Engineer: The target is a FAS1-like dehydratase domain-containing protein from Gammaproteobacteria, with this sequence: MADKSLIGHKLDVFNAEVEKGRLRFFAKAIGETDPVYTDEAAALAAGHRALPVPPTFFKCLEGEGRDLSAFLKLCDFDLGRILHAEQSFVYHQMAYAGDVLTFNAHISDVYEKKGGALQFVVMESRVTNQHGEHVADVRSSLVQR

The starting design is a 64-residue minibinder: HEKKLLLVLVYPYESPEGKKIRLVVFNVVIRGNRAHFKGFSENHDFSTVEELLRFFREEMGIDF

Computed backbone of the complex, before any changes:
């Protein structure tokens, strides 16, 4: 069971640039066919300053970018037993290719269900851009079963 | 009003059987400026990039 003393634990600040190639790959992988997300000319014609970020990309960027092994060790979780559970986002403004996003995250909750058969750790991230503007809030649950 | 959108994570990891690739897939429901998924993700594990690309093509209908 993950230790409840983890509640409030702050992760190292994570940042990454929104790279066009990665963004195009993500849009394709999720089945997005609107050319606004992959074709810069289409994005500009639609009034965007660059390729816009699909709403779920923030979790992709942070989830793939952070050291997952270190996080699992912190939580005493086994990679072979984990699934992603609840995921929620609140959007405050659009992000674009070329932006540098900063993720300030902490563990906000640790709990069990089904008599301890399901162990949950919840992470909450505040996402800001290179201008310090609030872009999104991300809440993610991992479950070990 | 509601839009369903896929969330996909792809990352390498070390296993007792050697290096692997995990694909994590779940559906997110978008309403206004909020999106939410509740349930458990699908995890798919592969030994090579070729196996991952085959899965995208054959199971998800996506050809890279």

Where does it sit on the target?

Analyst: The binder's third strand and neighbouring loops hydrogen-bond along the target strand running from I82 to Y91. Its first strand crosses helical residues of the target, including I30, T56 and K59, and its tail rests on target F25, K28 and A29. These structures and all the binding outcomes are computational estimates, with no measurement behind them. Each variant is compared with the reference, meaning the best design so far.

Engineer: What happens with V24Q in the binder's second strand and F37Y in its third?

Analyst: The variant ranks far worse. In the reference, V24 lies against target H84, and F37 against target A85 and Q87. Both changes bring polar groups into close packing, which may be costly, but the variant has no reliable bound structure to show which matters more.

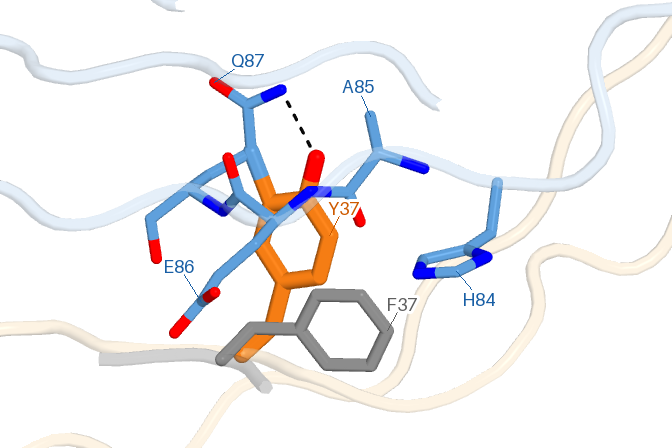
F37Y is shown near target H84, A85 and Q87, with the old side chain gray, the new one orange and target residues blue. Here and below, any dashes link polar atoms that lie close in one sampled model; some don't hold up in repeat predictions, and the text doesn't count them.

Engineer: And V24A together with F64L, at the end of the tail?

Analyst: That pair ranks about the same, so the reference stays. The shorter alanine only grazes target H84, while leucine keeps phenylalanine's contacts with target F25, K28 and A29. The changes could each be neutral, or they could cancel.

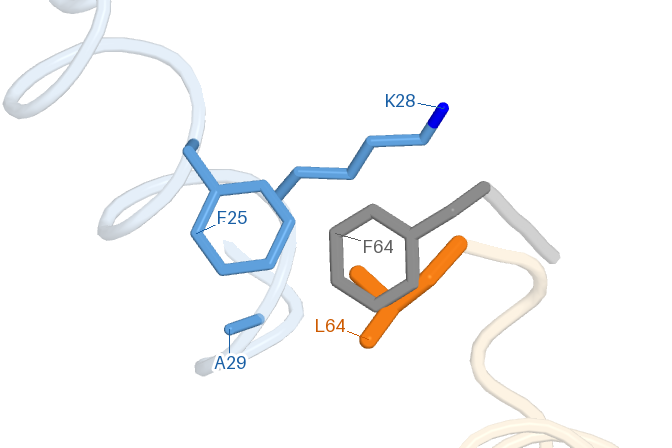
F64L is shown beside target F25, K28 and A29.

Engineer: How about L6F in the first strand?

Analyst: Predicted binding is essentially unchanged, and leucine stays. Either side chain rests on target I30. The position loses its backbone hydrogen bond to target T56, while binder F40 gains a contact with target F120. The larger ring brings no evident advantage.

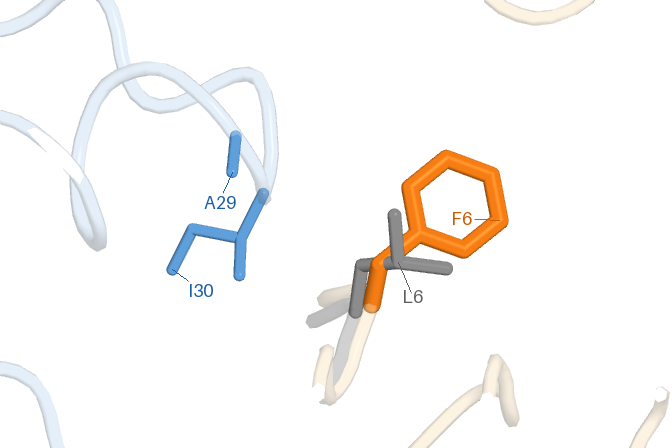
L6F appears with target A29 and I30.

Engineer: What about L6V, paired with R22A in the second strand?

Analyst: This variant is predicted to bind far worse. Valine shortens the side chain that meets target I30, and alanine removes the arginine that touches target L79 and hydrogen-bonds to its backbone. Either loss could matter, but the binder's placement is too uncertain to tell.

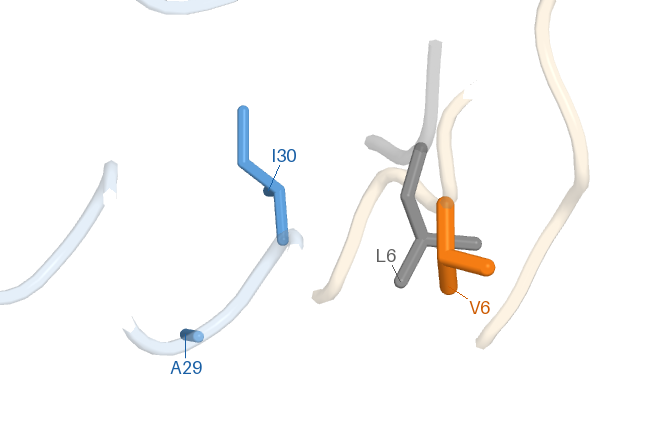
L6V is drawn next to target A29 and I30.

Engineer: How do F26N in the second strand and F40M in the loop after the third fare?

Analyst: They rank worse. Binder F26 normally covers target H84 and Q87, and F40 nestles among target L83, A85 and V143. Removing both rings plausibly costs nonpolar packing, though there is no dependable model of the new contacts.

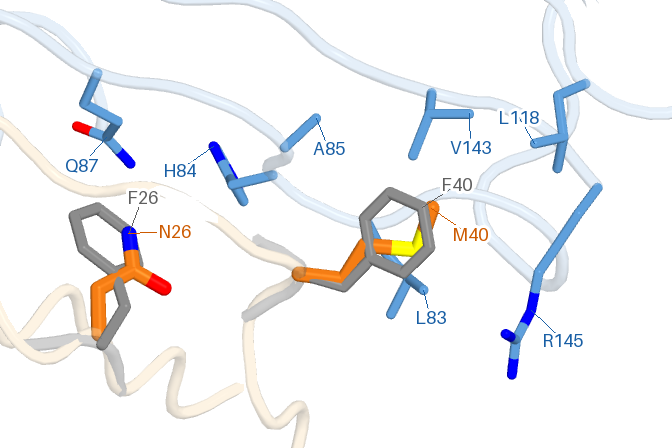
F40M and F26N are shown with target L83, H84, A85, Q87 and V143.

Engineer: Suppose the first strand takes L7S and L9K.

Analyst: The pair is predicted to diminish binding. L7 lies against target F26, T56 and K59, and L9 against target K59, C60 and H84. No clear bound arrangement emerges for the variant. Serine may leave a gap, and the new lysine may be repelled by target K59.

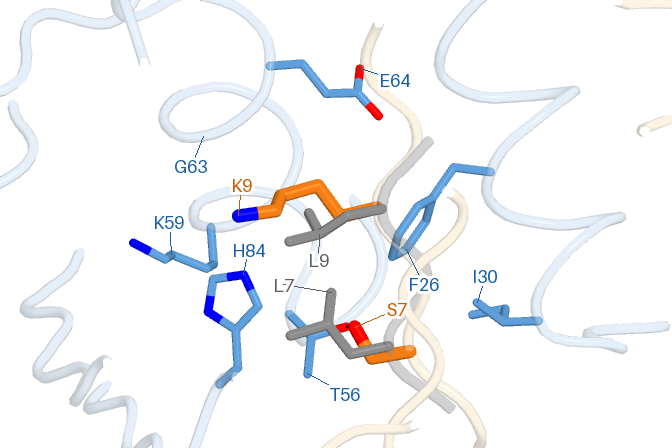
L9K and L7S appear among target F26, T56, K59, E64 and H84.

Engineer: And L9Y alone?

Analyst: It ranks level with the reference and is not kept. Tyrosine still meets target C60 and H84, and trades target K59 for E64. There seems to be room for a ring here, without a net benefit.

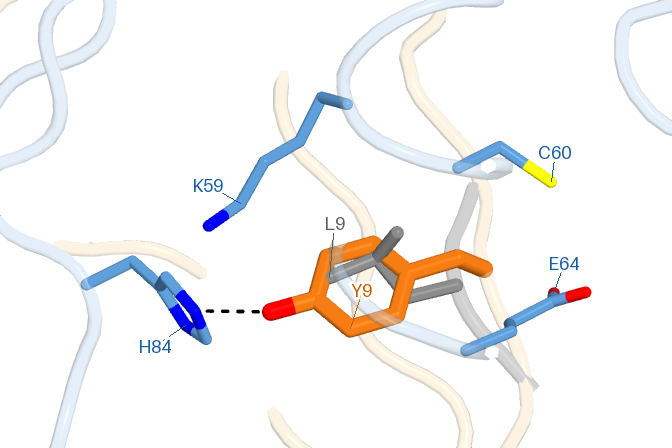
L9Y is shown with target K59, C60, E64 and H84.

Engineer: What does F64L do by itself?

Analyst: It ranks better and becomes the reference. Leucine touches the same target residues as phenylalanine, F25, K28 and A29. Binder I62 picks up target G31, but binder K3 loses its salt bridge to target E32 and binder V8 leaves target A29, so the contacts don't readily explain the gain. The result does suggest that V24A offset a benefit in the earlier pair.

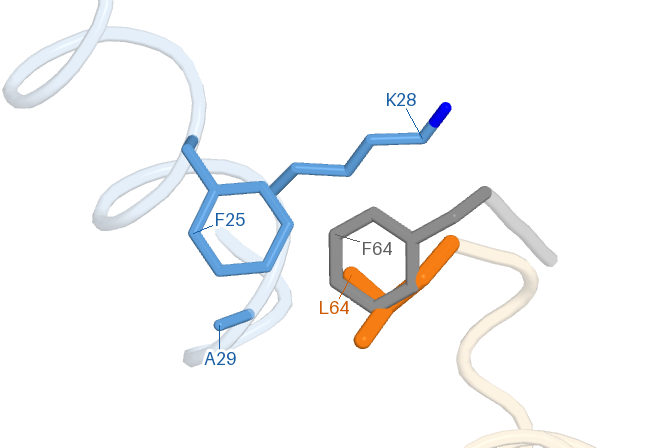
F64L is drawn against target F25, K28 and A29.

Engineer: With L64 in place, what about R22I plus R34I in the third strand?

Analyst: Together they rank worse. I22 touches target L79 but cannot make arginine's side-chain hydrogen bond to its backbone. R34 rests on target V90, whereas I34 only brushes F89, V90 and Y91. Arginine's reach may be useful at both sites, and new contacts elsewhere apparently don't compensate.

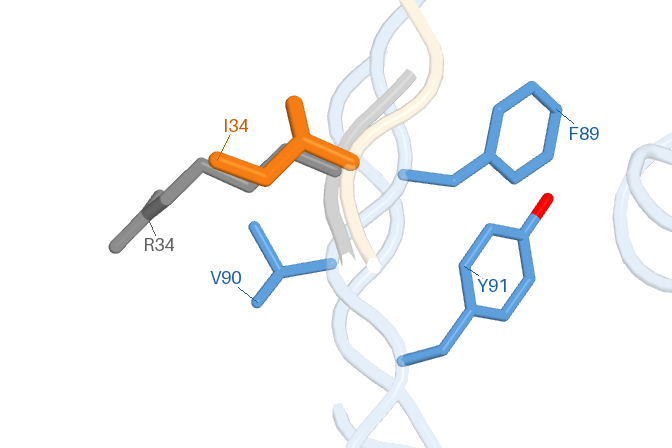
R34I appears beside target F89, V90 and Y91.

Engineer: How does L9V with F26W compare?

Analyst: It is predicted to bind worse. L9 reaches target K59 and C60, while the shorter valine has no consistent partner. Tryptophan keeps phenylalanine's contacts with target H84 and Q87. Lost packing at position 9 is a plausible cause, though tryptophan's bulk could contribute.

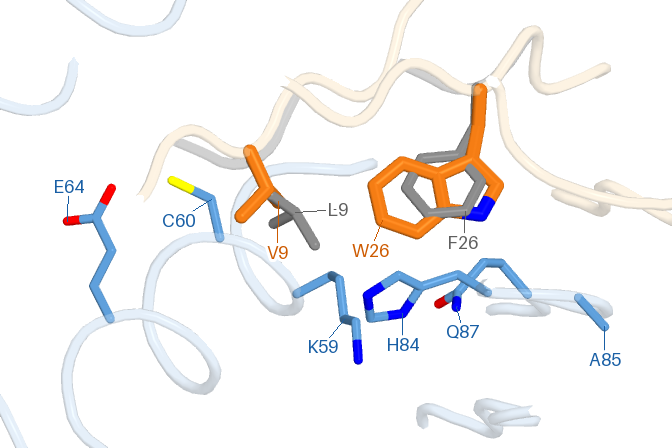
F26W and L9V are shown with target K59, C60, H84 and Q87.

Engineer: What about S41K, in the loop after the third strand?

Analyst: That single change ranks far worse. Serine fits against target H84 and hydrogen-bonds to its backbone through both main chain and side chain. The lysine variant cannot be placed with confidence. A long, charged side chain probably cannot reproduce the small hydroxyl's close fit.

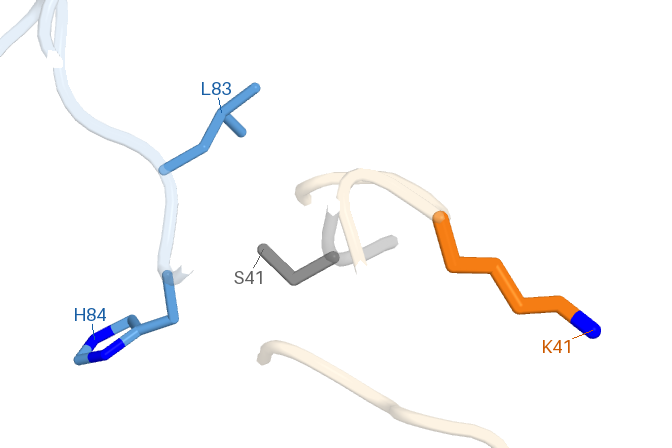
S41K is drawn near target L83 and H84.

Engineer: And F37Y on its own?

Analyst: It is predicted to diminish binding. The backbone hydrogen bond with target Q87 survives, but the ring's packing against target A85 and Q87 is lost. Tyrosine adds only a hydroxyl, so this spot seems to lack either room or a partner for it.

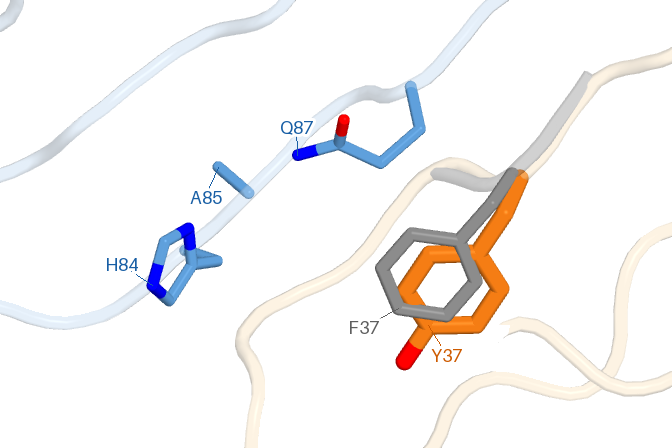
F37Y appears with target H84, A85 and Q87.

Engineer: What does I30K in the binder's second strand do?

Analyst: It ranks far better and is carried forward. Isoleucine touches target P55, and lysine keeps that contact while also reaching target Y91, which binder N33 stops packing against. Lysine's long chain may lie along the aromatic ring while leaving its charge exposed to water.

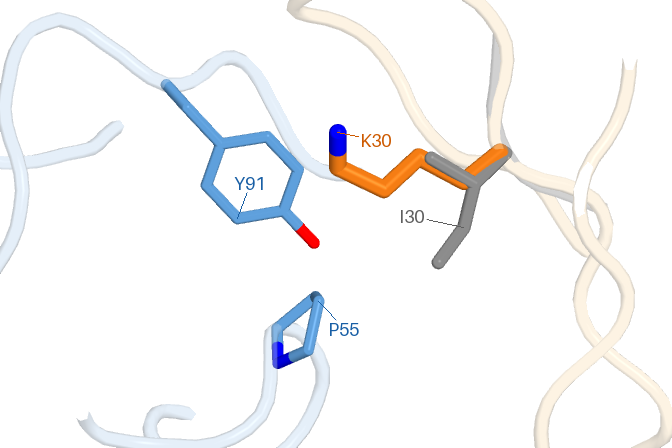
I30K is shown with target P55 and Y91.

Engineer: From that reference, how do F26I and K30H fare?

Analyst: The variant ranks worse. Isoleucine retains target H84 but loses Q87, and histidine retains target P55 but loses Y91. Each side chain now meets only part of its former patch, which suggests that reach matters, although the two effects can't be separated.

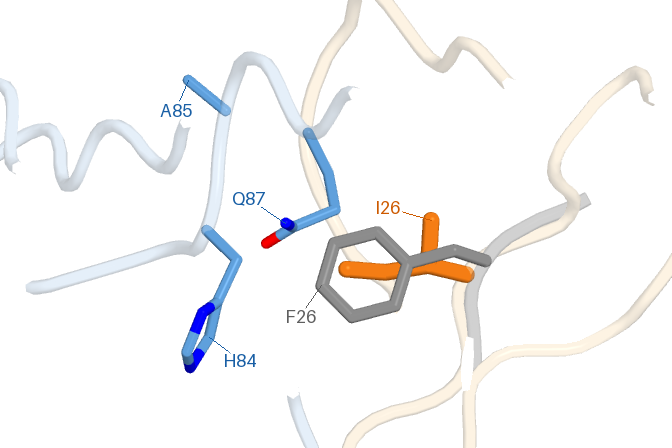
F26I is drawn beside target H84, A85 and Q87.

Engineer: What about Y13F in the first strand, along with F26M?

Analyst: The pair is predicted to boost binding, and both changes join the reference. F13 rests on target L79 as tyrosine does, and methionine still spans target H84 and Q87. Binder N43 gains packing with target L83, while binder Y11 loses a hydrogen bond to target H84. A less polar ring or a more flexible chain may fit better, but neither change can take sole credit.

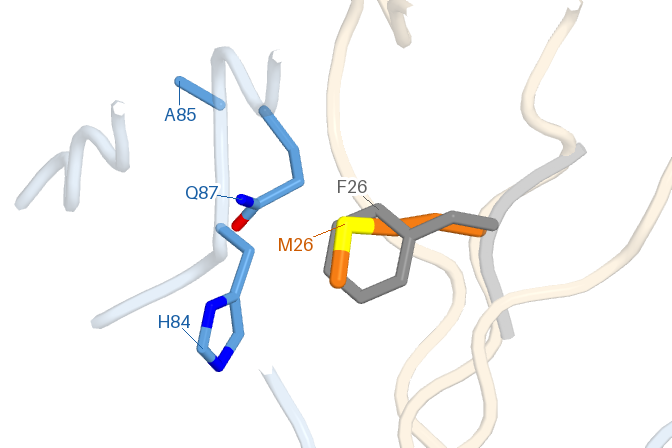
F26M appears next to target H84, A85 and Q87.

Engineer: And L6K with L64F, which restores the tail's phenylalanine?

Analyst: The ranking hardly moves, so neither is kept. Lysine preserves leucine's contact with target I30 and the backbone hydrogen bond to target T56. F64 meets target F25, K28 and A29, just as leucine does. Lysine might offset the reversal, or the tail residue may matter less in this background.

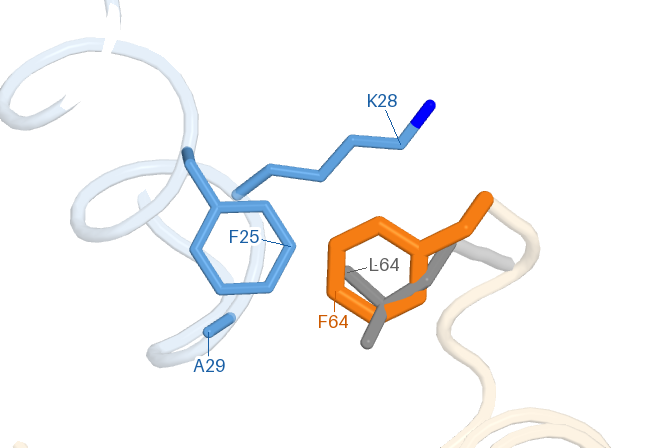
L64F is shown against target F25, K28 and A29.

Engineer: Which design comes out best overall?

Analyst: The one carrying Y13F, F26M, I30K and F64L. It ranks far better than the start, and its interface is predicted with confidence. Its sequence is: HEKKLLLVLVYPFESPEGKKIRLVVMNVVKRGNRAHFKGFSENHDFSTVEELLRFFREEMGIDL

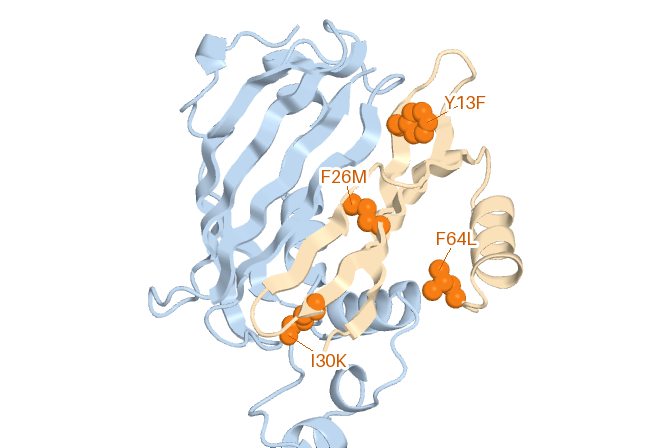
The whole final complex is shown with the target pale blue, the binder pale orange and side chains that differ from the start as orange spheres.

Engineer: So what does this target want from a binder?

Analyst: The predictions favor backbone pairing along target H84 to Y91, supplied by binder N33, A35, F37, G39 and S41. Single changes give the clearest side-chain preferences: phenylalanine at binder position 37, a small hydrogen-bonding serine at 41, and lysine at 30 to reach target P55 and Y91. Leucine at 64 is also favored, at least in the starting background.

Paired changes suggest, less firmly, keeping nonpolar packing at binder positions 7, 9, 13, 24 and 40, arginines at 22 and 34, and a residue such as methionine at 26 that spans target H84 and Q87. Position 6 appears to accept leucine, phenylalanine or lysine. The predictions argue against a hydroxyl on the ring at 37, a long charged residue at 41, and shortening side chains until they lose their target partners.